Q: What is the starting design, and how does it sit? The target is 2-dehydro-3-deoxyphosphogluconate aldolase/(4S)-4-hydroxy-2-oxoglutarate aldolase from Paenibacillus, and the binder is a 67-residue minibinder.

Target sequence: MKLTEILLESRLVAIVRGISREEAVTAGQGMTNGGIRLMEVTLNTPNAHQIIADWRERHEGQAYIGAGTVLNVSMAKEAVAAGAQFLVSPNVDLSVIEYAVEHGIDIWPGAMTPTEIVAAYEAGARAVKLFPMASLGIPYLREIKAPLDHIPLLATGGATLENIAAYYAAGAAAVGLGSALLPKEALVSGDITQIAARAQAFVEAANR

Starting binder: SLSPKEQLRKAYWKVLIQADEGDDVSGEEERERRRDRERALERALKLLEENPNDELIQTVAEKLAEN

Here is the predicted structure of the unmutated complex.
């Protein structure tokens, strides 16, 4: 539960999917320089375990490294062995949540409905990823929070610098950010400074 | 001063970082990577003997033994 406290304080999770190991070095350095404290690599990313281990070495003391797209207990175990400090899944799998809770590992399962959100929370998750927000929309988030105000939601999908304030206003405890943090041209050119500036802008927006 | 379990995790991370597919390396470097993997596996198996139900140690041992 320690990293859920960081989630509620920093209010942001960076989500990295489908980039190369070389691009991950640039992304990790830029995001940490910009103040991102929670960074996850999705396990369907090529070399995800290598990226996790590399980020643990490079960014110790600055950021916490997680694994996303954790679909079963075997994937959870392997991600933790590679260095993952928190787990994120796109779905509610009670066996994965139980594994994480038993081992004192923070997990933020993805859910769409009140039943799924409550099931994840009752199983021991201390925050629940509301996903996919690009399809669900801000009004859905507002309505779901009304009866579930006691459950922190990590709203994920579609957030930009222009709209992120509306996510928080609708009741998101934190926001998951993907491609909005990582302009393709900055990854290709290795432009750590551009990524850091973008990350800093999101951090400032999250702290308003 | 890292615990034996933390030392194993660091040794495993070194193996993971070296596992860059498509990398052309010298025969000497390839042998060194293999020795690193073998030493990590030996460490994992010794710790597993002492901690047979530890899931981290089990997972590391299984991953190192897959090749």
């Amino acid at each position: 539960m320690k990293l859920t406290e960081i989630l509620l304080e920093s209010r942001l999770v960076a989500i990295v999917r489908g980039i190369s190991r070389e691009e991950a070095v640039t992304a990790g350095q830029g995001m940490t320089n910009g103040g991102i404290r929670l960074m996850e690599v999705t396990l369907n990313t090529p070399n995800a375990h290598q990226i996790i281990a590399d980020w643990r070495e490079r960014h110790e003391g600055q950021a916490y490294i997680g694994a996303g797209t954790v679909l079963n207990v075997s994937m959870a175990k392997e991600a933790v062995a590679a260095g993952a400090q928190f787990l994120v899944s796109p779905n509610v799998d009670l066996s994965v949540i139980e594994y994480a809770v038993e081992h004192g590992i923070d997990i933020w399962p993805g859910a769409m409905t009140p039943t799924e959100i409550v099931a994840a929370y009752e199983a021991g998750a201390r925050a629940v990823k509301l996903f996919p927000m690009a399809s669900l929309g801000i009004p859905y988030l507002r309505e779901i929070k009304a009866p579930l105000d006691h459950i922190p939601l990590l709203a994920t999908g579609g957030a930009t610098l222009e709209n992120i304030a509306a996510y928080y206003a609708a009741g998101a405890a934190a926001v998951g950010l993907g491609s909005a943090l990582l302009p393709k041209e900055a990854l290709v050119s290795g432009d750590i400074t551009q990524i850091a500036a973008r990350a800093q802008a999101f951090v400032e927006a999250a702290n308003r | 001063s890292l615990s034996p379990k933390e030392q194993l995790r660091k040794a495993y991370w070194k193996v993971l970082i070296q596992a860059d597919e498509g990398d052309d390396v010298s025969g000497e470097e390839e042998r060194e990577r293999r020795r690193d993997r073998e030493r990590a596996l030996e460490r994992a198996l010794k710790l597993l003997e002492e901690n047979p139900n530890d899931e981290l140690i089990q997972t590391v041992a299984e991953k190192l033994a897959e090749n």

A: Every structure and outcome here is computed, and none has been checked by experiment. On binder helix 1, Tyr12, Trp13, Leu16 and Ile17 cover a target patch that includes Ala53, Ala81 and Ala82. Binder Lys10 pairs with target Glu57, while binder Arg9 lies near the like charge of target Arg56. Helix 3 sets Glu55, Leu56, Thr59 and Lys63 against the target's Lys77, Glu78, Ala81 and His103. Each mutant is compared with the template, meaning the best design so far.

Q: What does Y12W do?

A: It is disfavored by the calculation. Binder Tyr12 rests against target Ala81, and with tryptophan there the binder cannot be placed reliably. The larger ring may not fit.

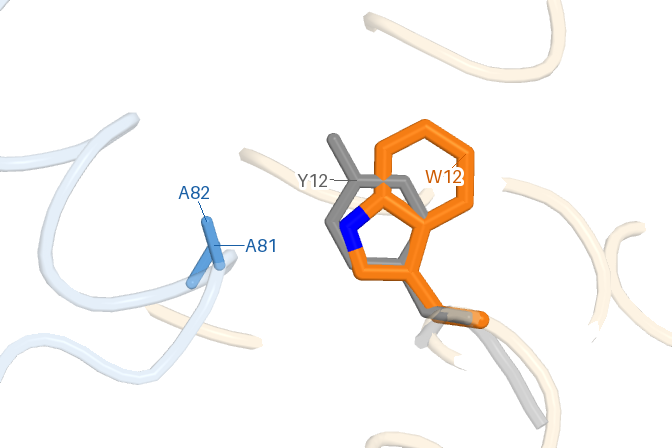
Y12W laid onto the template's pose near target Ala81 and Ala82, with the old side chain gray, the new one orange and target residues blue. Only one of the repeated predictions is pictured each time, with dashes for its possible hydrogen bonds; the description keeps to bonds found in a majority of the models.

Q: And W13Y, next door?

A: This substitution is expected to hurt. Binder Trp13 lies against target Ala53, Arg56, Ala82 and Gly83, and hydrogen-bonds to the backbone of Ala81 and Ala82. The mutant has no dependable pose. Tyrosine is aromatic too, but probably cannot match the indole's breadth and the position of its NH.

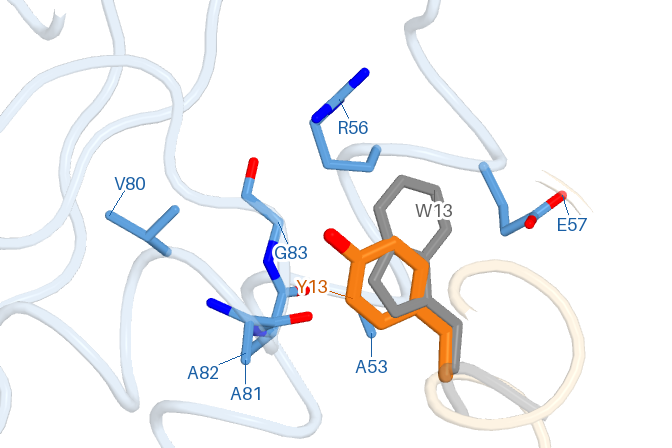
W13Y laid onto the template's pose, with target residues including Ala53, Arg56, Ala81 and Ala82.

Q: How about K63D, on helix 3?

A: The calculation disfavors it. Binder Lys63 packs against target Glu78 and forms a salt bridge with it, whereas the mutant's placement is uncertain. Aspartate would put an acid beside an acid, plausibly turning attraction into repulsion.

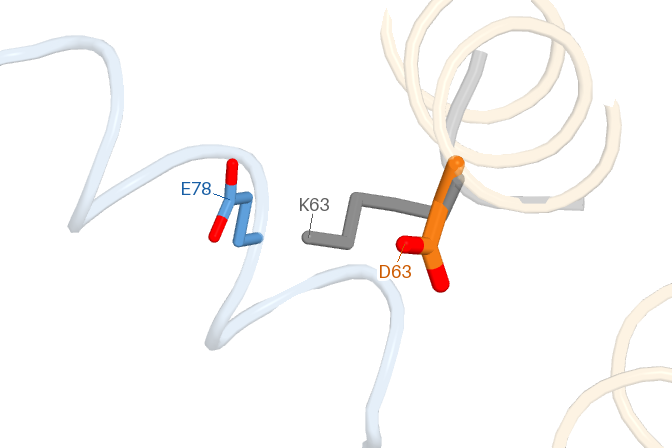
K63D laid onto the template's pose beside target Glu78.

Q: What happens with I17E?

A: It is expected to hurt. Binder Ile17 contacts target Ala53 and Asp54, with a backbone hydrogen bond to target Arg21. No convincing arrangement emerges for the mutant, perhaps because glutamate trades nonpolar packing for a negative charge near Asp54.

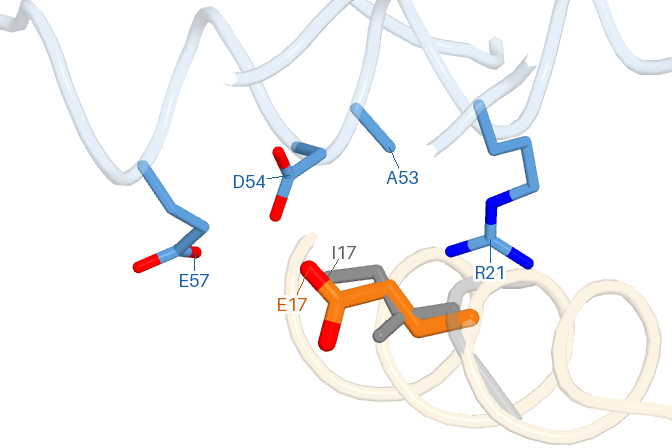
I17E laid onto the template's pose among target Arg21, Ala53, Asp54 and Glu57.

Q: And glutamate at position 13, W13E?

A: That is disfavored as well. The indole that spans target Ala53, Arg56, Ala82 and Gly83 is gone, and the predicted complex is unreliable. Glutamate could in principle pair with Arg56, but that apparently cannot replace the ring's packing and hydrogen bonding.

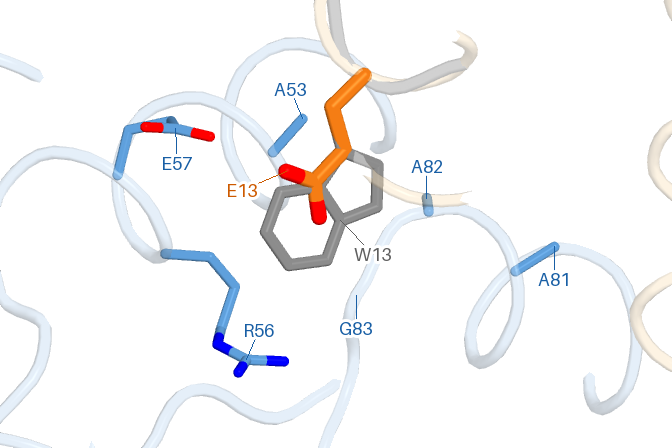
W13E laid onto the template's pose, with target residues including Ala53, Arg56, Glu57 and Ala82.

Q: How does Y12L fare?

A: Leucine here is expected to hurt. The ring that meets target Ala81 is removed, and the mutant's position is left in doubt. Since both a larger aromatic and a smaller aliphatic residue fall short, tyrosine's particular shape may matter.

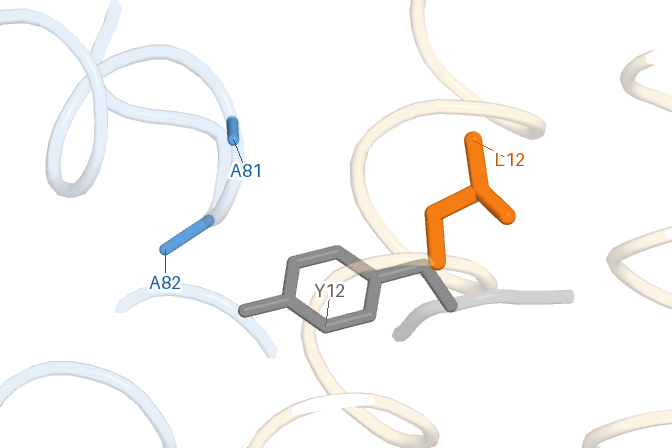
Y12L beside target Ala81 and Ala82.

Q: What about L16I?

A: The calculation disfavors the swap. Binder Leu16 sits against target Ala53 and Ala82, while the mutant yields no trustworthy pose. Isoleucine is the same size but branches closer to the backbone, which may spoil the fit or suit helix 1 less well.

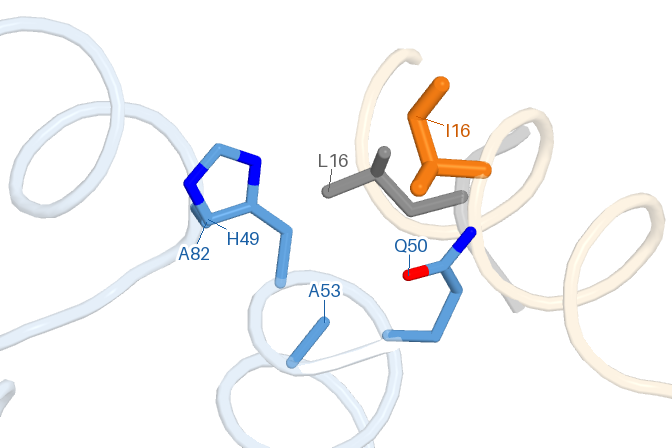
L16I laid onto the template's pose near target His49, Gln50, Ala53 and Ala82.

Q: And K10H?

A: It is expected to hurt. Binder Lys10 makes a salt bridge to target Glu57, and with histidine the docking becomes uncertain. Shorter and mostly uncharged at neutral pH, histidine is probably a poor partner for that acid.

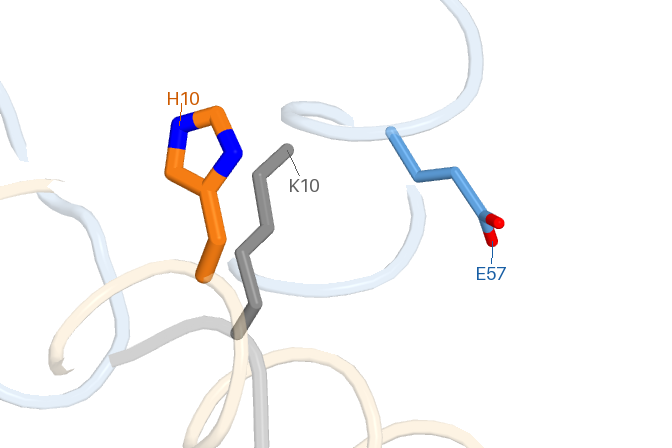
K10H beside target Glu57.

Q: Back at position 63, what does K63N do?

A: It comes out about even, so the template keeps lysine. Binder Asn63 hydrogen-bonds to target Glu78 in place of the salt bridge and packing, and binder Glu55 loses its salt bridge to target Lys77. Taken with K63D, this suggests that a neutral donor is tolerated here, unlike a negative charge.

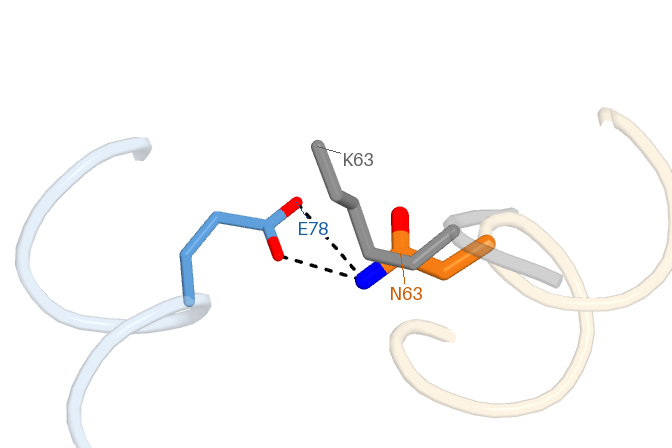
K63N beside target Glu78.

Q: How about E55D?

A: This one is favored by the calculation and becomes the template. Like the glutamate, binder Asp55 packs against target Lys77, forms a salt bridge with it and hydrogen-bonds to target His103. The contacts therefore do not explain the gain, though a shorter acid might give up less freedom in making them.

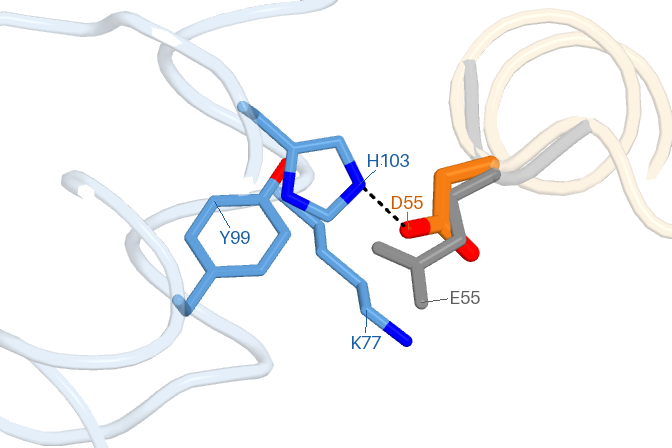
E55D with target Lys77, Tyr99 and His103.

Q: What does L56R do on that template?

A: It is expected to hurt a great deal. Binder Leu56 leans on target Ala81, and with arginine no reliable complex is predicted. A long, charged side chain is probably hard to accommodate against that small nonpolar residue.

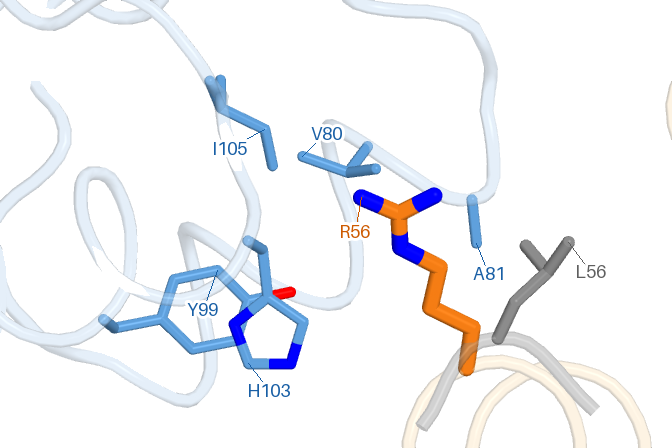
L56R laid onto the template's pose near target Val80, Ala81, Tyr99, His103 and Ile105.

Q: And T59F, a turn along helix 3?

A: The calculation strongly disfavors it. Binder Thr59 fits against target Glu78 and Ala81, but the mutant has no credible placement. A phenyl ring may be too bulky for the gap between the helices.

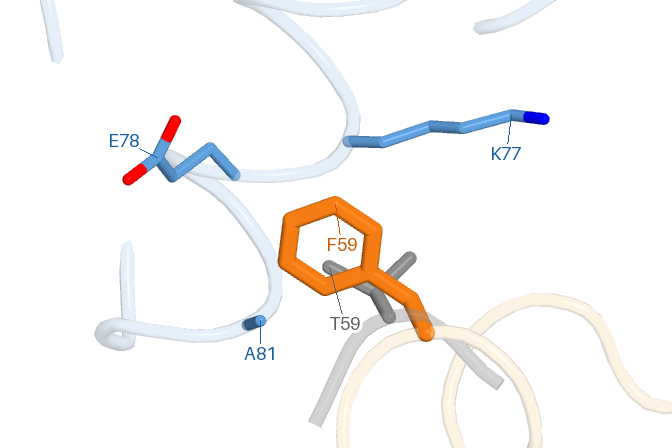
T59F with target Lys77, Glu78 and Ala81.

Q: What about D20G, on helix 1?

A: It is expected to help, and it joins Asp55 in the template. Binder residue 20 only grazes target Arg21 before and after, so the contacts offer no clear reason. Glycine might let the backbone adjust locally, but that is conjecture.

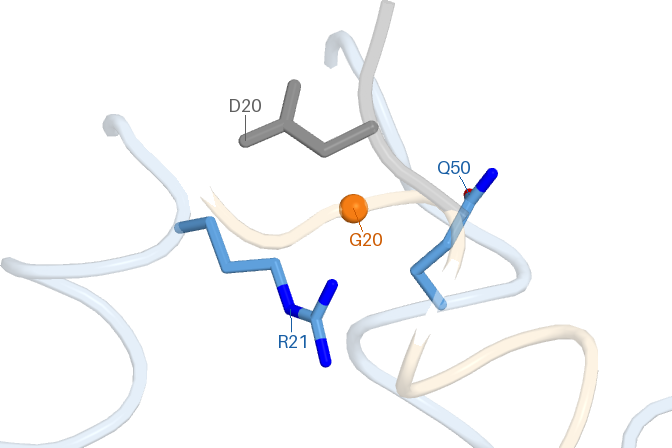
D20G near target Arg21 and Gln50.

Q: How does R9Q fare?

A: It is strongly favored by the calculation and is carried forward. In the template, binder Arg9 only brushes target Ala81, whereas Gln9 hydrogen-bonds to the backbone of target Val80 and Ala81. Binder Leu56 meanwhile loses its contact with Ala81. The amide's new bonds probably account for the gain, and removing a positive charge from the vicinity of target Arg56 may contribute.

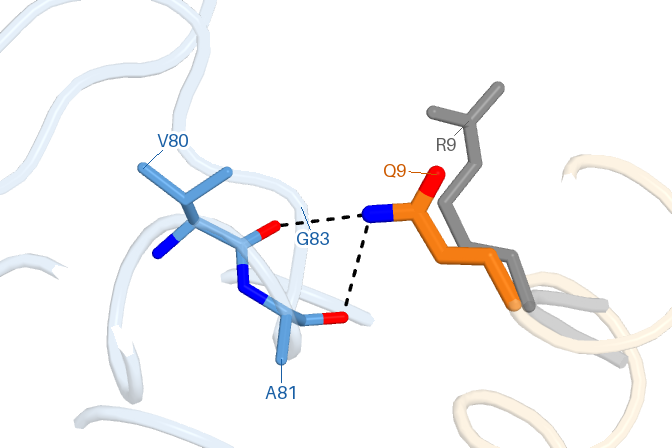
R9Q with target Val80, Ala81 and Gly83.

Q: And D55S?

A: The prediction is about the same, and Asp55 stays. Binder Ser55 gives up the packing and salt bridge with target Lys77, and touches target His103 without hydrogen-bonding to it. Binder Thr59 gains contact with Lys77, which may offset the loss.

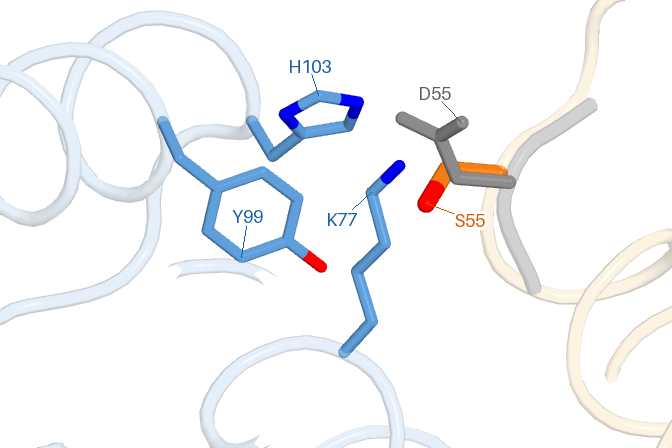
D55S with target Lys77, Tyr99 and His103.

Q: Which design ranks best overall?

A: The one carrying E55D, D20G and R9Q. It is strongly favored over the start, and its interface is predicted with confidence.

Its sequence: SLSPKEQLQKAYWKVLIQAGEGDDVSGEEERERRRDRERALERALKLLEENPNDDLIQTVAEKLAEN

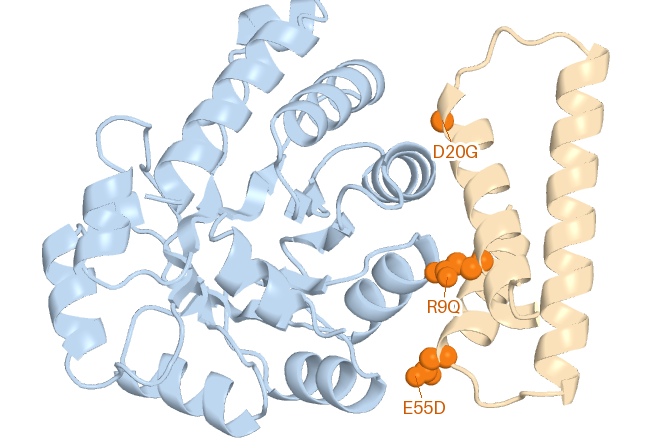
The whole final complex, with the target pale blue, the binder pale orange and the R9Q, D20G and E55D substitutions as orange spheres.

Q: What does this target want from a binder?

A: The predictions favor closely fitted nonpolar side chains over target Ala53, Ala81 and Ala82, together with hydrogen bonds to the nearby target backbone. On binder helix 1, that means tyrosine at 12, tryptophan at 13, leucine at 16, nonpolar isoleucine at 17 and a neutral amide at 9. Glycine is preferred to aspartate at 20, and in the final model it makes a backbone hydrogen bond to target Arg21.

On helix 3, they favor a short polar residue at 55 near target Lys77 and His103, with serine doing about as well as aspartate. Compact threonine suits 59, and a donor such as lysine or asparagine suits 63, opposite target Glu78.

The calculation most strongly disfavors arginine at binder position 56 and phenylalanine at 59. It also argues against acids at 13, 17 or 63, histidine in place of Lys10, and even the conservative swaps tried at 12, 13 and 16, where exact shape appears to count.